# Shaping an antibody interface against EHMT1

The starting design is an antibody Fv that sits against a mostly helical face of the histone-lysine N-methyltransferase EHMT1 from Portunus trituberculatus.

Target: MESSHPGNADELTGAMMKEKVTEELIIAVREGDEACMMLALTKDARPEVTVSNNAGKSECLVCIAATEGHDHLLPHLLQAGLSIEGGGTTDRTPLMLAAEKGHTLTVKALLTLGANSLKTDSGGKTVVVVTLVSRGYYR

Starting design: VH: QVQLQQPGAELVKPGASVKLSCKASGYISEGSWIHWVKQRPGHGLEWIGEINAYFGIINYNEKIQKKATLTADKSSSTAFMQLSSLTSEDSAVYYCARYDIGSGIDVWGAGTTVTVSS VL: DILLTQSPAILSVSPGERVSFSCRASQSVNRNLHWYQQRTNGSPRLLIKYASTLESGIPSRFSGSGSGTDFTLSINSVESEDIANYYCQQENSFPLTFGSGTKLEIK

In silico complex, binder last:
């Protein structure tokens, strides 16, 4: 049903390639592979893509990088137009995700890039409560 | 092009303190960190800590925190490390180095050789 | 603290040979592993960042690979100017730590 109209094989082939390179982008971000990420972006991957998390919410690539502790990807993802505050249906910011996972250098990077430390999750908890485990950012 | 300027040598007595300077020339952004690294003769490199002068954030290697105190002066683009209660084990070269997110520790000073001798 | 073990302690090779330096982490550092060169009486010089990214201005004969716990720095054709100590360094968790180093000698 659906789907793309069949009147143009070049458009269908282009859409298939774009989806393939977008999957490569997702994998590169999960793995922290900067070279593969930049290559996928050069090949017109969709940086605004979101991926389901374990709680059934969607998360953007900045959230994935923060969860996996790949702070070196963050400047590139921001330059690609993504928000430091994340995206998707999740109520967790990248800063919260990095802090929850104990990625203290990623917390450092996010704060340096201007992440809002005062945002709360759906339970009313701020990054300060979550980063007690981090220790490097407690005054 | 950023360069970090450090004095070449400091001769100090046991039990004294010394304050080492690291002056940045060129652009240092609000996102930049100055790291300090110790190298004793016959030993490798040991991370002491880092400071961001714009946000006033300092992270120490917990094993040496009571030995070193990091400060910075934004107006002079200078970072400082004070070493206290010096012993012969503090005789080393002390490097300062610059870090930006995603850059690694890419700009290094020439190092200050501290000699603790009576 | 994450221990970085470099082996061997000394590499002795002829000019033009390929050489590889090993760095093993005591726990995963993902790809947050950097390589430095330090010539006698010199400061450390960044060669490879984040396991495999060549730093600007570093000759293309240098390369890096690995992730997790096992990392390799390679020089595909050693030159006399490559005489130095080589250190790996992790940026995965505090405190930041350096490897014990490998000395490259040219015969």
């Amino acid at each position: 049903m659906e789907s793309s109209h069949p009147g143009n094989a070049d458009e269908l082939t282009g859409a298939m390639m774009k989806e393939k390179v977008t999957e490569e982008l997702i994998i590169a971000v999960r793995e922290g592979d900067e070279a593969c990420m930049m290559l996928a972006l050069t090949k017109d991957a969709r940086p605004e893509v979101t991926v389901s998390n374990n709680a059934g919410k969607s998360e953007c690539l900045v959230c994935i990088a923060a969860t996996e502790g790949h702070d070196h990807l963050l400047p590139h993802l921001l330059q690609a137009g993504l928000s430091i505050e994340g995206g998707g249906t999740t109520d967790r910011t990248p800063l919260m995700l990095a802090a929850e996972k104990g990625h203290t250098l990623t917390v450092k990077a996010l704060l340096t890039l201007g992440a809002n430390s005062l945002k709360t999750d759906s339970g009313g908890k701020t990054v300060v409560v979550v980063t007690l485990v981090s220790r490097g950012y407690y005054r | 092009q950023v360069q970090l300027q450090q004095p070449g040598a400091e001769l100090v007595k046991p039990g004294a303190s010394v304050k080492l300077s690291c002056k940045a020339s060129g652009y240092i952004s609000e996102g930049s960190w100055i790291h300090w690294v110790k190298q004793r003769p016959g030993h490798g490199l040991e991370w002491i800590g880092e400071i961001n002068a714009y946000f006033g954030i300092i992270n120490y290697n917990e094993k040496i925190q009571k030995k070193a105190t990091l400060t910075a002066d934004k107006s002079s683009s200078t970072a400082f490390m004070q070493l206290s209660s010096l012993t012969s084990e503090d005789s080393a070269v002390y490097y300062c180095a610059r870090y930006d997110i995603g850059s690694g520790i890419d700009v290094w000073g020439a190092g200050t050789t501290v000699t603790v001798s009576s | 603290d994450i221990l970085l073990t470099q082996s061997p302690a000394i590499l002795s090779v002829s000019p033009g040979e390929r050489v590889s330096f090993s760095c093993r982490a005591s726990q995963s550092v993902n790809r947050n592993l950097h390589w430095y060169q330090q010539r006698t009486n010199g400061s450390p010089r960044l060669l490879i960042k984040y396991a495999s990214t060549l730093e600007s201005g570093i000759p293309s004969r240098f390369s890096g690979s690995g992730s997790g716990t096992d990392f390799t720095l390679s020089i595909n054709s050693v030159e006399s100017e490559d005489i130095a100590n080589y250190y790996c360094q992790q940026e995965n968790s505090f405190p930041l730590t350096f490897g014990s180093g490998t000395k490259l000698e040219i015969k």

H: and L: mark the binder's heavy and light chains, each numbered sequentially; residues without a prefix are the target's.

H:W33, H:E50 and H:Y99 surround K108, with H:E50 forming a salt bridge. H:I101 rests against P75, A109, T112 and L113. The light chain meets D33, H70, H72, T104 and L105, and places the acidic L:E91 near the equally acidic D71.

All structures and outcomes here are computed, with each verdict coming from a model's scoring of the interface rather than from an experiment.

## Trial 1

L:Y50, in CDR-L2, lies against H72. What follows from Y to M at position L:50?

Prediction: Binding is sharply reduced, and the model cannot place the variant reliably. A flexible methionine may be a poor substitute for a flat ring beside histidine.

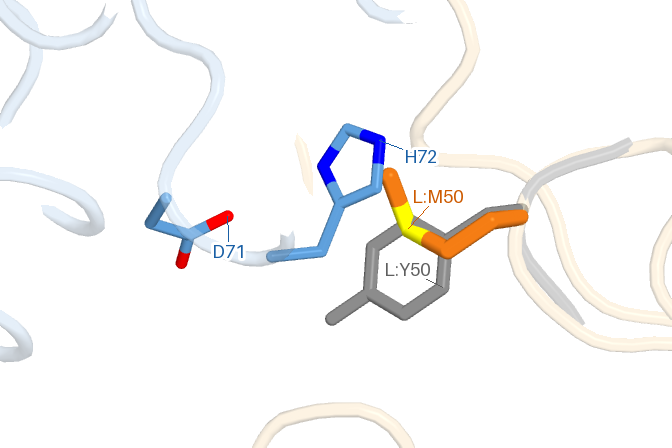
Y to M at L:50, overlaid on the earlier pose near D71 and H72, with the old side chain gray, the new one orange and target residues blue. Only one of the repeated predictions is pictured each time, with dashes for its possible hydrogen bonds; only those that persist from model to model count as bonds in the text.

## Trial 2

L:R31, in CDR-L1, contacts D33. How does R to Y at position L:31 fare?

Prediction: The variant is far inferior by the score, with no dependable pose. Arginine's positive charge probably suits the acidic surroundings of E31 and D33.

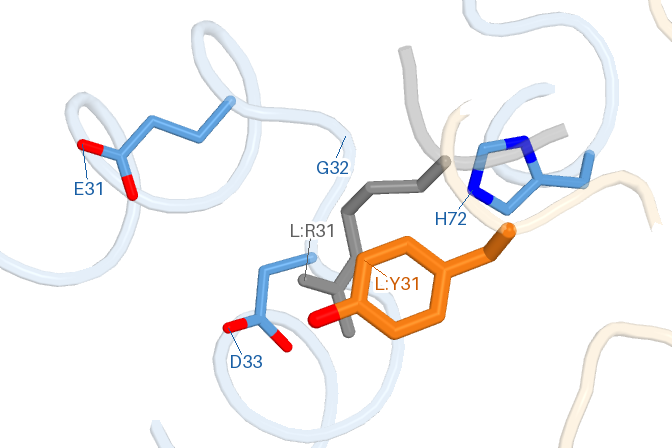
R to Y at L:31, with E31, G32, D33 and H72.

## Trial 3

What does Y to F at position L:50 do to the contact with H72?

Prediction: Binding is greatly reduced and the placement is uncertain. Phenylalanine keeps the ring, so the hydroxyl, which methionine also lacks, appears to matter, although no hydrogen bond is identified for it.

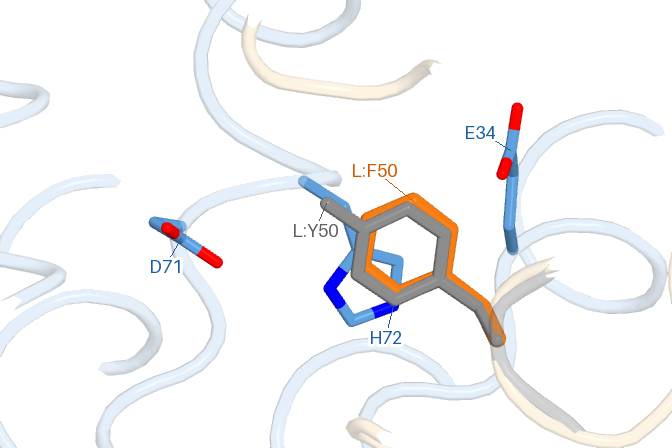
Y to F at L:50, overlaid on the earlier pose near E34, D71 and H72.

## Trial 4

H:H35 grazes K108, H:I101 covers the patch around A109, L:R31 meets D33, and L:N32 brushes G69, D71 and H72. What comes of H to R at position H:35, I to A at H:101, R to K at L:31 and N to D at L:32?

Prediction: The combination is much inferior by the score and finds no convincing pose. Like charges near K108 and D71, or lost packing from alanine, could each contribute.

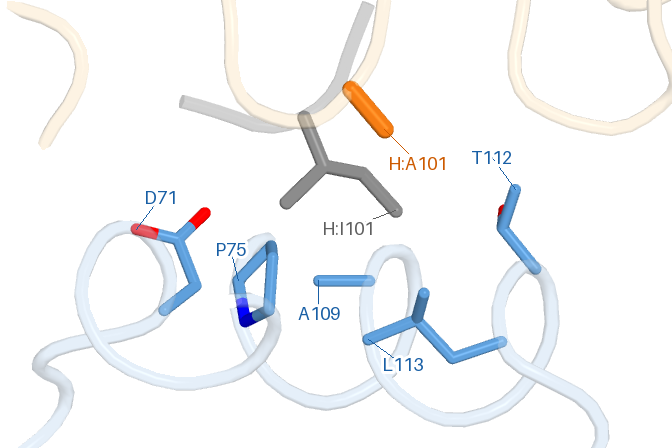
I to A at H:101, overlaid on the earlier pose near P75, A109, T112 and L113.

## Trial 5

H:G31, in CDR-H1, only just reaches T112. What is the effect of G to H at position H:31?

Prediction: Binding is improved, and this becomes the current lead. Histidine packs against T112 and L113, apparently covering helix surface that glycine leaves bare. The gain comes despite L:F94 losing its packing on T104 and L:L96 loosening from L105.

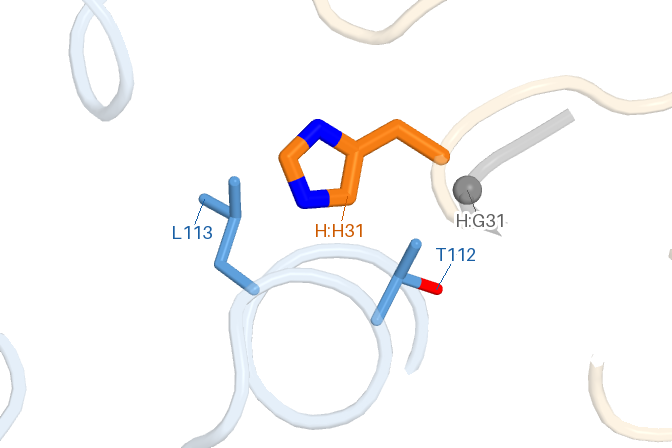
G to H at H:31, with T112 and L113.

## Trial 6

In the current lead, H:Y99 of CDR-H3 touches D71 and K108 only lightly. Where does Y to W at position H:99 leave the design?

Prediction: Binding is essentially unchanged, so the edit is not kept. The larger ring packs against K108 and L:F94 regains T104, but these contacts bring no clear benefit.

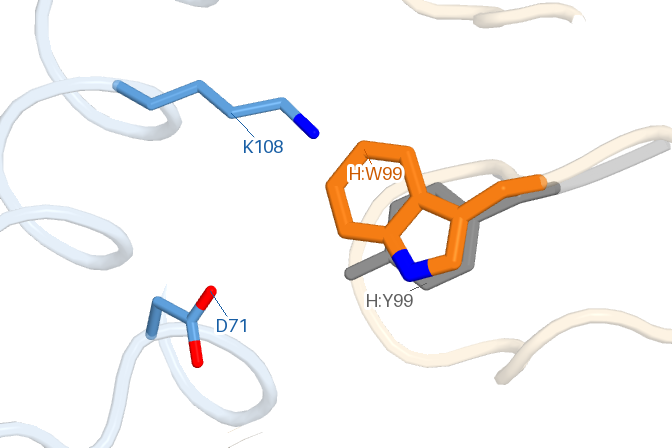
Y to W at H:99, with D71 and K108.

## Trial 7

H:N59 skims K108, H:I101 sits on the A109 patch, L:R31 now rests on G32, and L:Y50 meets H72. What happens with N to E at position H:59, I to W at H:101, R to Y at L:31 and Y to L at L:50?

Prediction: Binding is heavily reduced, without a trustworthy pose. Both light-chain positions have already proved sensitive, and tryptophan may crowd the patch, but the effects cannot be separated.

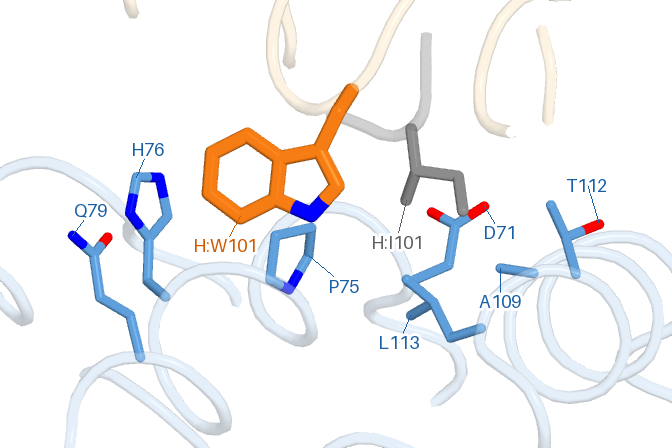
I to W at H:101, overlaid on the earlier pose near P75, A109, T112 and L113.

## Trial 8

Light contacts join H:N52 to T112, H:Y99 to D71 and K108, and L:N92 to L105, while L:Y50 packs on H72. How does the design respond to N to D at position H:52, Y to D at H:99, Y to F at L:50 and N to S at L:92?

Prediction: It is far inferior by the score, and its position is unresolved. Phenylalanine at L:50 was damaging alone and may suffice to explain this.

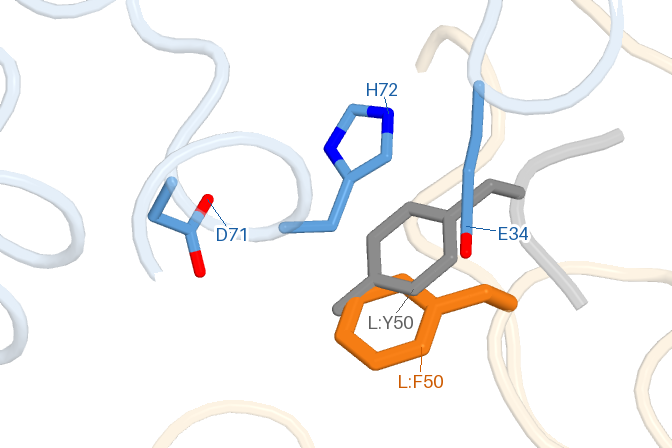
Y to F at L:50, with E34, D71 and H72.

## Trial 9

H:E50 pairs with K108, H:N52 grazes T112, L:E91 sits near D71, and L:N92 brushes L105. What results from E to D at position H:50, N to R at H:52, E to S at L:91 and N to V at L:92?

Prediction: Binding is strongly reduced and no reliable pose emerges. The shorter aspartate may struggle to reach K108, and any benefit from removing the charge near D71 is hidden.

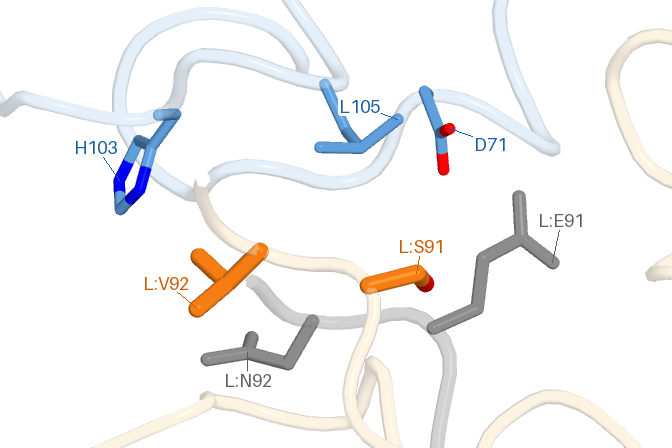
N to V at L:92 and E to S at L:91, with D71, H103 and L105.

## Trial 10

H:I101, in CDR-H3, contacts P75, A109, T112 and L113. How does I to V at position H:101 compare?

Prediction: Valine is superior by the score and enters the current lead. It keeps the same partners, while H:W33 gains a hydrogen bond to T112, L:N30 gains one to the E68 backbone, and L:F94 returns to T104. The smaller branched side chain may let the surfaces settle closer.

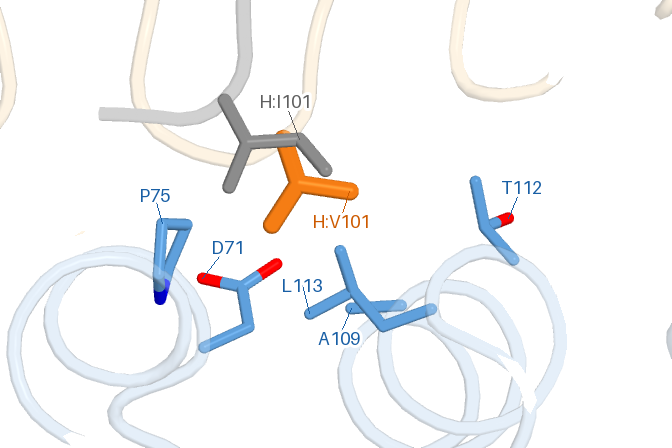
I to V at H:101, with P75, A109, T112 and L113.

## Trial 11

H:S103, also in CDR-H3, has no steady contact with the target. What does S to D at position H:103 bring?

Prediction: Binding is greatly reduced. Aspartate makes no steady contact either, and the hydrogen bond from L:N30 to E68 disappears. Direct contacts do not explain the loss; the new charge may disturb the loop.

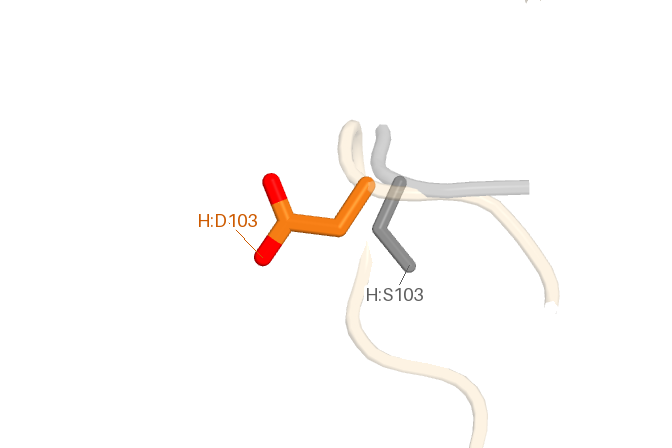
S to D at H:103, with no target residue close enough to draw.

## Trial 12

H:H31 covers T112 and L113, and H:W33 packs on K108 and hydrogen-bonds to T112. H:N59 skims K108, L132 and V133, and L:L96 skims L105. What follows from H to S at position H:31, W to E at H:33, N to I at H:59 and L to V at L:96?

Prediction: The result is far inferior by the score, and the pose shifts. H:E33 forms a salt bridge with K108 but lacks the bond to T112. H:S31 misses L113, L:V96 leaves L105, H:E50 stops packing on K108 and H:V101 loses T112. An added charge pair apparently cannot offset these combined losses.

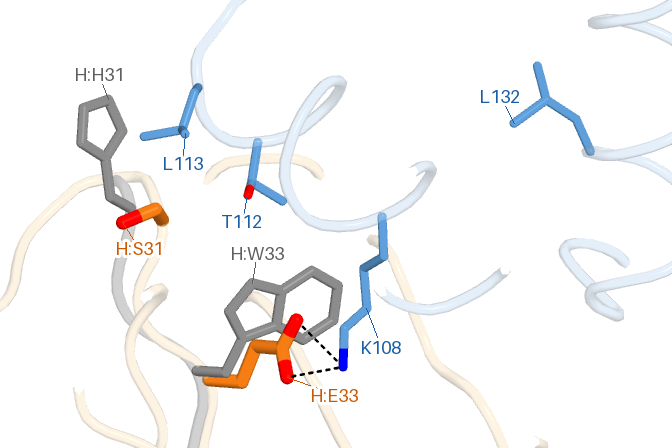
W to E at H:33 and H to S at H:31, with K108, T112 and L113.

## Trial 13

L:L96, in CDR-L3, lightly touches L105. What is the effect of L to M at position L:96?

Prediction: Binding is reduced. Methionine brushes both L105 and K108 without packing firmly on either, so its flexibility may cost more than its reach earns.

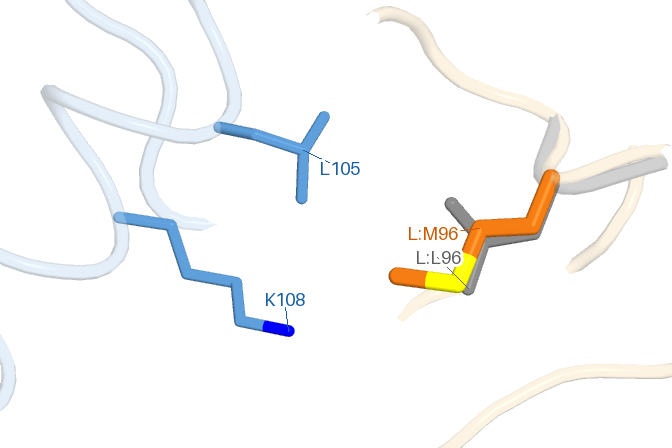
L to M at L:96, with L105 and K108.

## Trial 14

H:I58 grazes L132, H:Y99 grazes D71 and K108, L:N32 brushes G69, D71 and H72, and L:A51 has no steady partner. What comes of I to T at position H:58, Y to W at H:99, N to K at L:32 and A to I at L:51?

Prediction: Binding is improved, and all these edits join the current lead. L:K32 forms a salt bridge with D71 and a hydrogen bond to the G69 backbone. H:W99 packs on K108, H:T58 skims V133, and L:I51 stays clear of the target. Lysine is a plausible contributor, especially as tryptophan alone was neutral earlier, but it is never tested by itself.

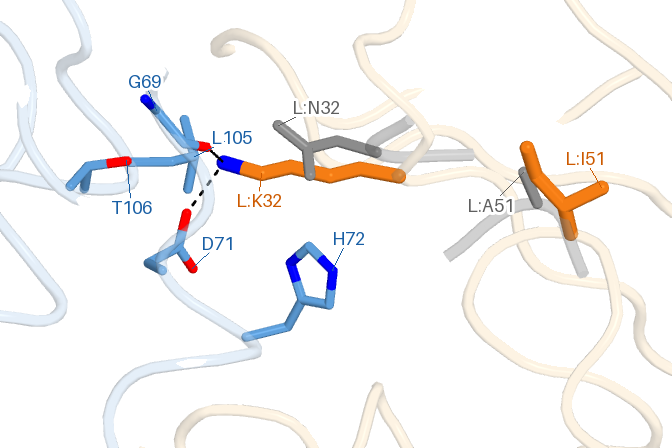
N to K at L:32 and A to I at L:51, with G69, D71 and H72.

## What this target wants

The best design combines the edits of trials 5, 10 and 14. It is far superior to the start by the score, and its interface is modelled with confidence.

Final design: VH: QVQLQQPGAELVKPGASVKLSCKASGYISEHSWIHWVKQRPGHGLEWIGEINAYFGITNYNEKIQKKATLTADKSSSTAFMQLSSLTSEDSAVYYCARWDVGSGIDVWGAGTTVTVSS VL: DILLTQSPAILSVSPGERVSFSCRASQSVNRKLHWYQQRTNGSPRLLIKYISTLESGIPSRFSGSGSGTDFTLSINSVESEDIANYYCQQENSFPLTFGSGTKLEIK

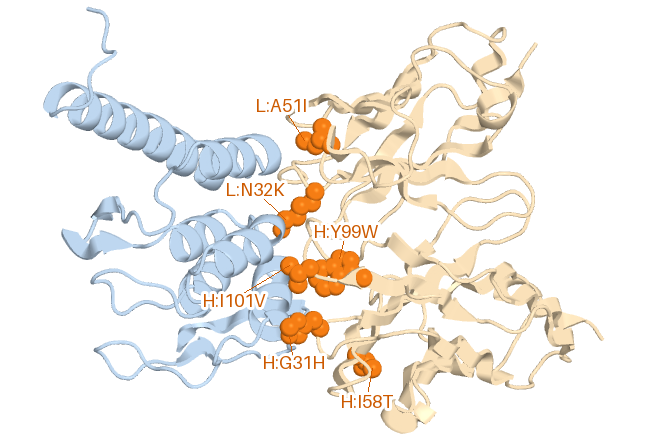
The final complex, with the target pale blue, the binder pale orange and the changed side chains as orange spheres.

Around K108, the predictions favor aromatic rings at H:33 and H:99 alongside a full-length glutamate at H:50. The patch formed by P75, A109, T112 and L113 suits a compact valine at H:101, with histidine at H:31 covering its edge.

On the acidic side, they favor arginine at L:31 near E31, tyrosine at L:50 against H72 and, less certainly, lysine at L:32 facing D71. L:N30 bonds to the E68 backbone, L:F94 covers L105, and H:I57 and H:N59 meet L132 and V133.

The predictions argue against replacing L:Y50, even with phenylalanine, and against tyrosine at L:31, aspartate at H:103 or methionine at L:96. L:E91 remains near the like charge of D71, and whether removing that charge alone would help is untested.